Interviewer: The target is UPF0434 protein EYQ34_03675, from Actinomycetota, or possibly one domain of it: MALDPGLLEILACPDDKGPLRYLPDEDILYNPRLGRSYPIRDGIPVLLISESTDLDEDEKKRVDEITADGSQSSSPEG

The starting design is a 92-residue minibinder: SSLKFVSVEDMLAAAKENEVNEDAYEAVKDNEDVITEAIEEFEKEVKDDDSNRERFLKMVKILKKKLKKKYGGKKAKEIAKDLVKVIIIFIQ

Structure prediction before any mutation:
Amino acid sequence: MALDPGLLEILACPDDKGPLRYLPDEDILYNPRLGRSYPIRDGIPVLLISESTDLDEDEKKRVDEITADGSQSSSPEG
Amino acid sequence: SSLKFVSVEDMLAAAKENEVNEDAYEAVKDNEDVITEAIEEFEKEVKDDDSNRERFLKMVKILKKKLKKKYGGKKAKEIAKDLVKVIIIFIQ
């Protein structure tokens, strides 16, 4: 289920409060600073540290490359 | 089961139990009036056959509208970020 664009702009990481990148193919929200992903369930972001996944170095590199080429990001300040 | 928004007090309790950041908790406390009005409008607009995604998005849309009316666009967006974090925690 695709994340609503109007929702993405008002999302922030629950840990560092910074912007998140949306990966539509994986249906996750990604924090490139912490190397952490958050799941999306039924189009609702699960922004809980307890539900997050820390990516290893290889996974982080791949996701960084994917999101650099047109993936959507939440606004850092608004 | 269908997604429901009951009260500001329930949202504050959920935020406290899940140790959300202080800014998000304060945003709920400072905006109890806006949230209460949003819950009332949500109850008038929600349909029995709305999915949980549709219900969630309706509540977010109502909150964004009321916050923009009260605070203007930039400030409203900052508060909306904090309130959406609490809503997401609350509905888990």

How does it sit?

Designer: The binder's third and fourth helices cover the target's short helix around L7 and I10 and its loop from I44 to L48. The binder's N21 and D23 reach target K17. Every structure and outcome here is a computed prediction, untested by experiment.

Interviewer: In the fourth helix, binder K85 rests against target A12. Gain, loss or no change from K85Q?

Designer: A predicted gain, so Q85 stays. It hydrogen-bonds to the backbone of target L47, though binder N21 loses its packing against target K17. A neutral amide probably suits that stretch of backbone better than a charged lysine.

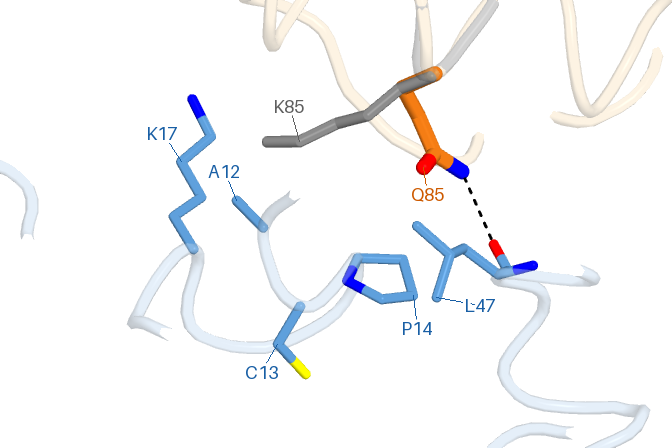
K85Q beside target A12, C13, P14, K17 and L47, with the old side chain gray, the new one orange and target residues blue. Throughout, dashed lines are the polar contacts of just the one model drawn; the text counts only contacts that most of the models share.

Interviewer: Binder I91, late in that helix, touches target I44. What is the net effect of I91L?

Designer: A net loss in predicted binding. Leucine still touches target I44, so the contacts don't explain it. Isoleucine's branching may simply fit better.

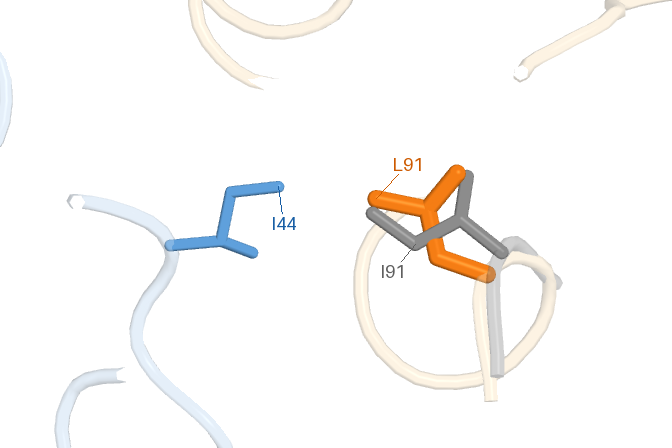
I91L beside target I44.

Interviewer: In the third helix, binder K64 bonds to target G6's backbone, forms a salt bridge with E9 and lies against I10. Is K64Q an improvement?

Designer: No, predicted binding is about the same, and K64 stays. Glutamine keeps only the contact with target I10, and binder V60 loses target L7. The lysine's polar links seem dispensable here.

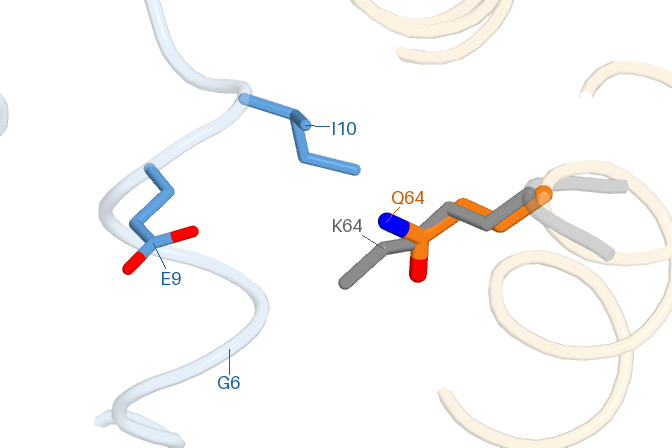
K64Q beside target G6, E9 and I10.

Interviewer: Binder F56, also in the third helix, nestles among target L7, I44 and P45. Gain, loss or no change from F56G?

Designer: A large predicted loss. Glycine makes no lasting contact, binder Q85 shifts its bond from target L47 to A12, and binder Q92 leaves target L48. Removing the ring probably empties a hydrophobic pocket, and glycine may also weaken the helix.

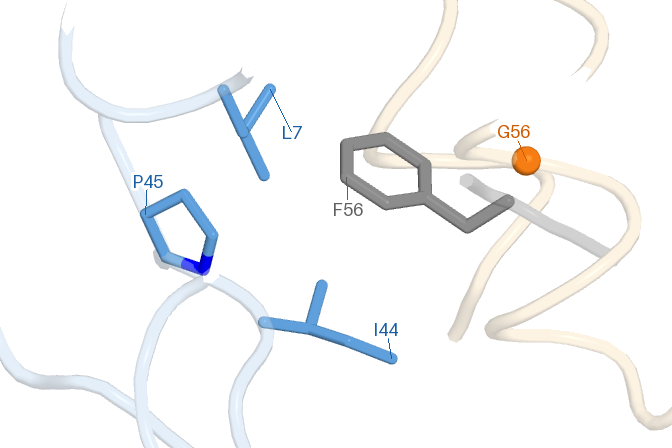
F56G beside target L7, I44 and P45.

Interviewer: Binder I88, in the fourth helix, meets target P45 and L47. What is the net effect of I88V?

Designer: A net loss in the model. Valine touches target P45 and V46 but not L47. Binder N21 gains a bond to target P14's backbone, while binder V84, Q85 and Q92 all lose contacts. The shorter side chain seems to make the helix settle differently.

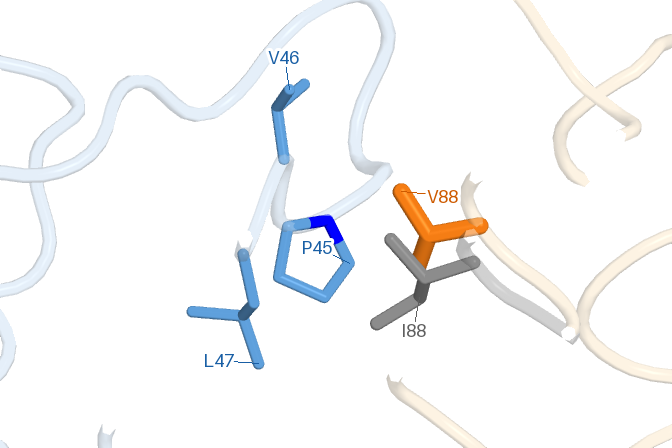
I88V beside target P45, V46 and L47.

Interviewer: A turn away, binder V84 touches target I10. Does V84F improve binding?

Designer: No, it is a predicted regression. Phenylalanine still meets target I10, but binder Q85 loses its bond to target L47. The bulky ring may push its neighbor out of position.

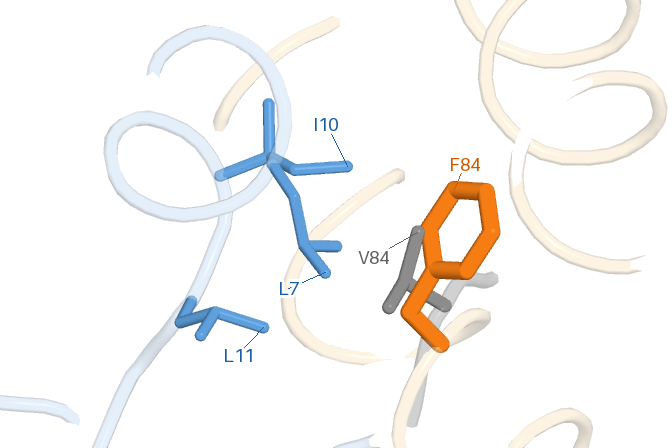
V84F beside target L7, I10 and L11.

Interviewer: Binder D23, in the second helix, lies against target K17 and forms a salt bridge with it. Gain, loss or no change from D23E?

Designer: Essentially no predicted change, so D23 stays. Glutamate keeps the same interactions. A flexible lysine can presumably meet an acid of either length.

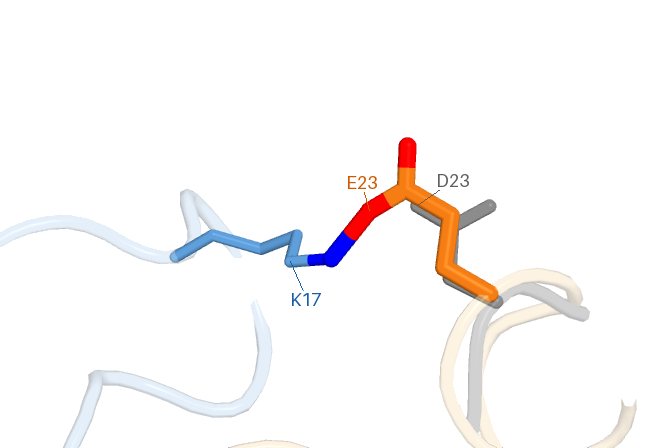
D23E beside target K17.

Interviewer: Back to binder F56, among target L7, I44 and P45. What is the net effect of F56Y?

Designer: A large net loss in computed binding. Tyrosine touches the same residues, and binder K81 gains target P76. However, binder K64 loses its links to target G6 and E9, and binder A80 leaves target I10. The hydroxyl may be hard to bury. Taken with glycine, this suggests the pocket needs filling with something nonpolar.

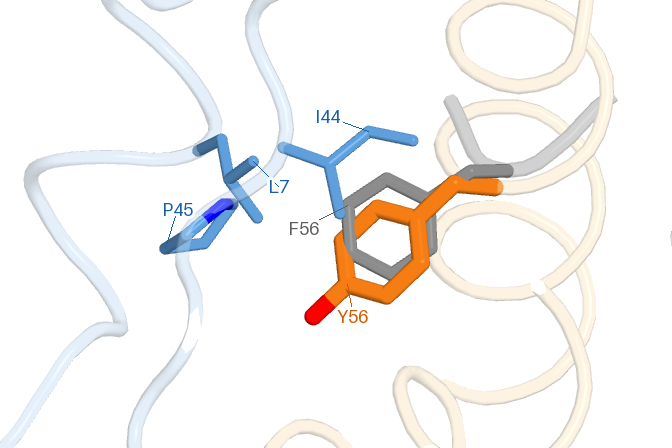
F56Y beside target L7, I44 and P45.

Interviewer: Binder N21, in a loop, only grazes target K17 in the best design so far. Is N21W an improvement?

Designer: Yes, a predicted improvement, and W21 joins Q85. Tryptophan lies across target A12, P14 and K17 and hydrogen-bonds to P14's backbone. Its broad ring likely covers nonpolar surface that asparagine leaves open.

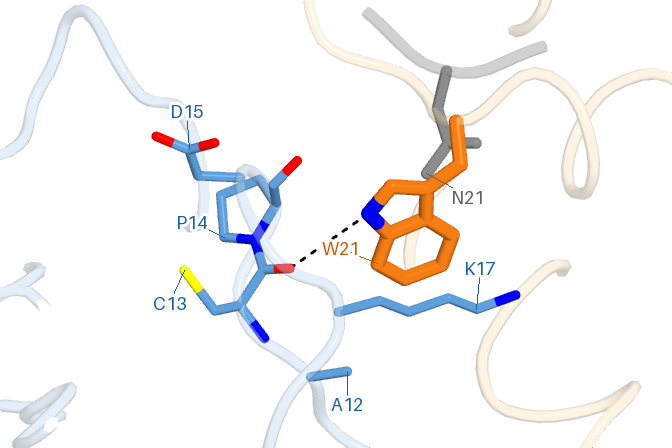
N21W beside target A12, C13, P14, D15 and K17.

Interviewer: Next door, binder V20 has no lasting target contact. Gain, loss or no change from V20E?

Designer: A loss, as modelled. Glutamate reaches target I49, but binder W21 loses its bond to target P14, binder D82 its salt bridge with target K17, and binder I88 its contact with target P45. A charge beside a hydrophobic side chain may be unsettling the pose.

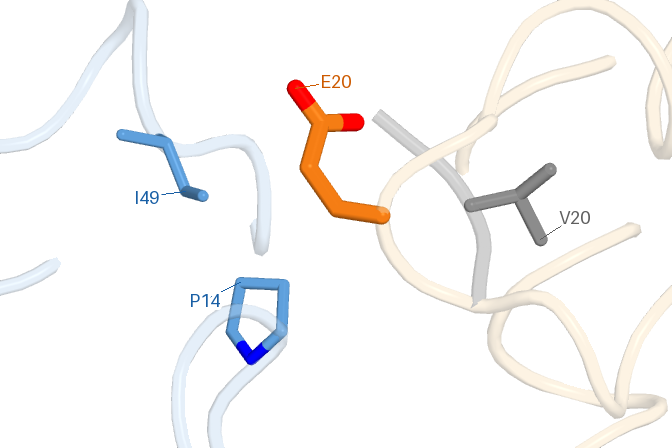
V20E near target P14 and I49, with the old binder laid onto the new pose.

Interviewer: Binder I91 still touches target I44. What is the net effect of I91L with W21 present?

Designer: Again a predicted net loss. Leucine keeps target I44, while binder R53 loses its bond to target A2's backbone. The repeat supports a preference for isoleucine's shape, though the cause remains unclear.

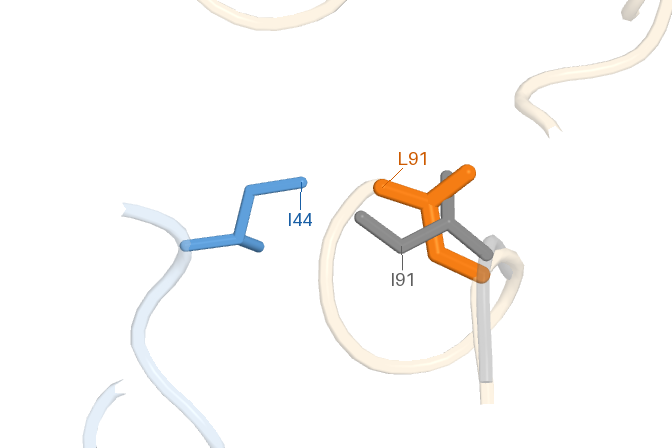
I91L beside target I44, in the design carrying W21.

Interviewer: Binder K81, in the fourth helix, rests on target I10. Does K81F improve binding?

Designer: No, the model shows a regression. The ring meets target L11, A12 and L47 instead, and binder K77 gains a bond to target S75. But binder W21 loses target A12 and its bond to P14, and binder K64 loses target E9. The two rings may compete for the space around target A12.

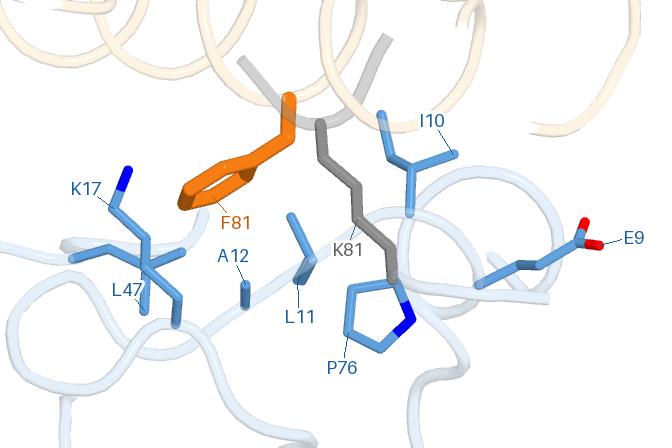
K81F beside target E9, I10, L11, A12, K17, L47 and P76.

Interviewer: Binder E19, in the loop, makes no regular contact with the target. Gain, loss or no change from E19P?

Designer: A predicted loss. Proline makes none either, so contacts offer no explanation. Its rigid backbone might distort the loop that carries binder W21.

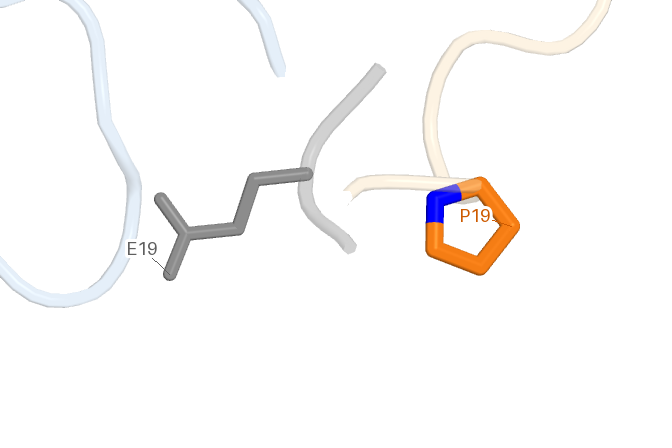
E19P, with the old binder laid onto the new pose and no target residue close enough to draw.

Interviewer: Returning to binder K81 on target I10, what is the net effect of K81I?

Designer: A net gain in predicted binding, so I81 joins Q85 and W21. Isoleucine keeps target I10 and adds P76. Binder K77 gains target I10 and a bond to S75's backbone, although binder K64 loses target E9 and binder A80 loses target I10. Unlike phenylalanine, this compact hydrophobe seems to fit without disturbing binder W21.

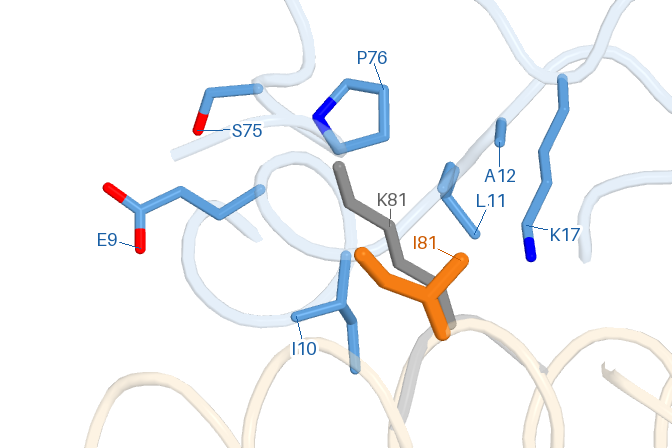
K81I beside target E9, I10, L11, A12, K17, S75 and P76.

Interviewer: Binder N52, in the third helix, just brushes target I44. Is N52D an improvement?

Designer: No, modelled binding is neither clearly better nor worse, and N52 stays. Aspartate brushes target I44 just as lightly, probably too peripherally for its charge to matter.

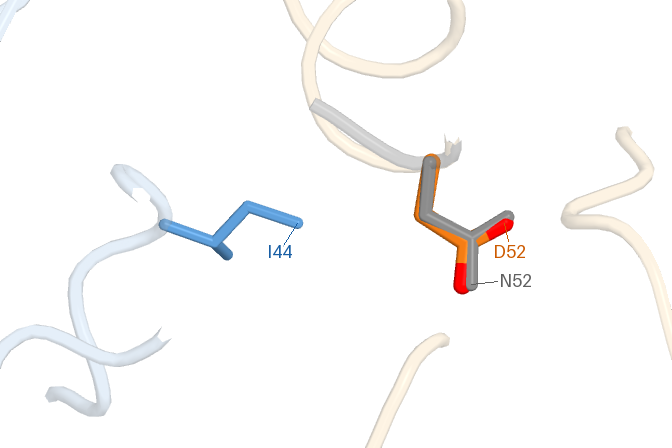
N52D beside target I44.

Interviewer: Binder W21 now covers target A12, P14 and K17 and bonds to the backbones of C13 and P14. Gain, loss or no change from W21Q?

Designer: A predicted loss. Glutamine bonds to the backbones of target P14 and D15 and touches K17, and binder I88 picks up target V46. But the packing against target A12 and P14 is gone. With both asparagine and glutamine trailing tryptophan, the ring's coverage seems to matter beyond hydrogen bonding.

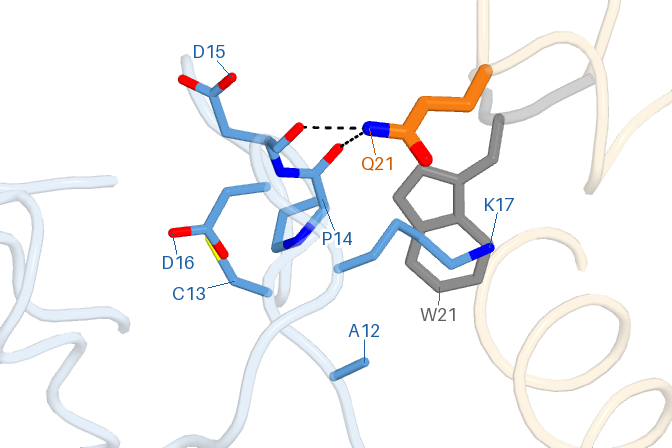
W21Q beside target A12, C13, P14, D15, D16 and K17.

Interviewer: Binder A80, in the fourth helix, has only a glancing contact with target I10. What is the net effect of A80W?

Designer: A large net loss in the prediction. Tryptophan presses against target I10, and binder K61 gains a salt bridge with target D4. Meanwhile binder K64 loses both target G6 and I10, and binder W21 loses its bond to target C13. The ring probably crowds an already occupied site.

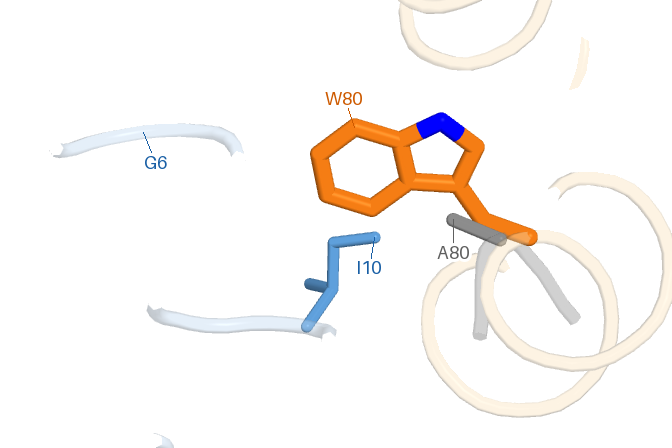
A80W beside target G6 and I10.

Interviewer: Which design is best overall?

Designer: The one carrying N21W/K81I/Q85 in its final form, that is, the replacements N21W/K81I/K85Q. It is predicted to bind far better than the start, with a confidently modelled interface. Its sequence is: SSLKFVSVEDMLAAAKENEVWEDAYEAVKDNEDVITEAIEEFEKEVKDDDSNRERFLKMVKILKKKLKKKYGGKKAKEIAIDLVQVIIIFIQ

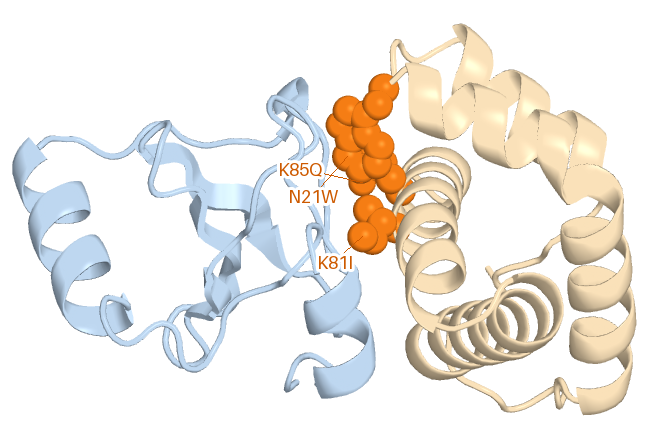
The whole final complex, with the target pale blue, the binder pale orange and the side chains that differ from the start as orange spheres.

Interviewer: What does this target want from a binder?

Designer: The predictions favor a closely fitted hydrophobic center. On the binder, that means phenylalanine at 56 for target L7, I44 and P45, isoleucine at 88 for target P45 and L47, and isoleucine at 91 for target I44. Around target I10, they favor modest nonpolar side chains: binder A80, I81 and V84.

Beyond that center, they favor tryptophan at binder position 21, over target A12, P14 and K17, and glutamine at 85 for target L47's backbone. Either acid serves at binder position 23, opposite target K17, and positions 52 and 64 tolerate the polar replacements tried.

They disfavor aromatic rings at binder positions 80, 81 and 84, glycine or tyrosine at 56, valine at 88 and leucine at 91. Proline at 19 and glutamate at 20 also fare worse, although the original residues there make no lasting target contact. A new contact seems to help most when the existing fit can accommodate it.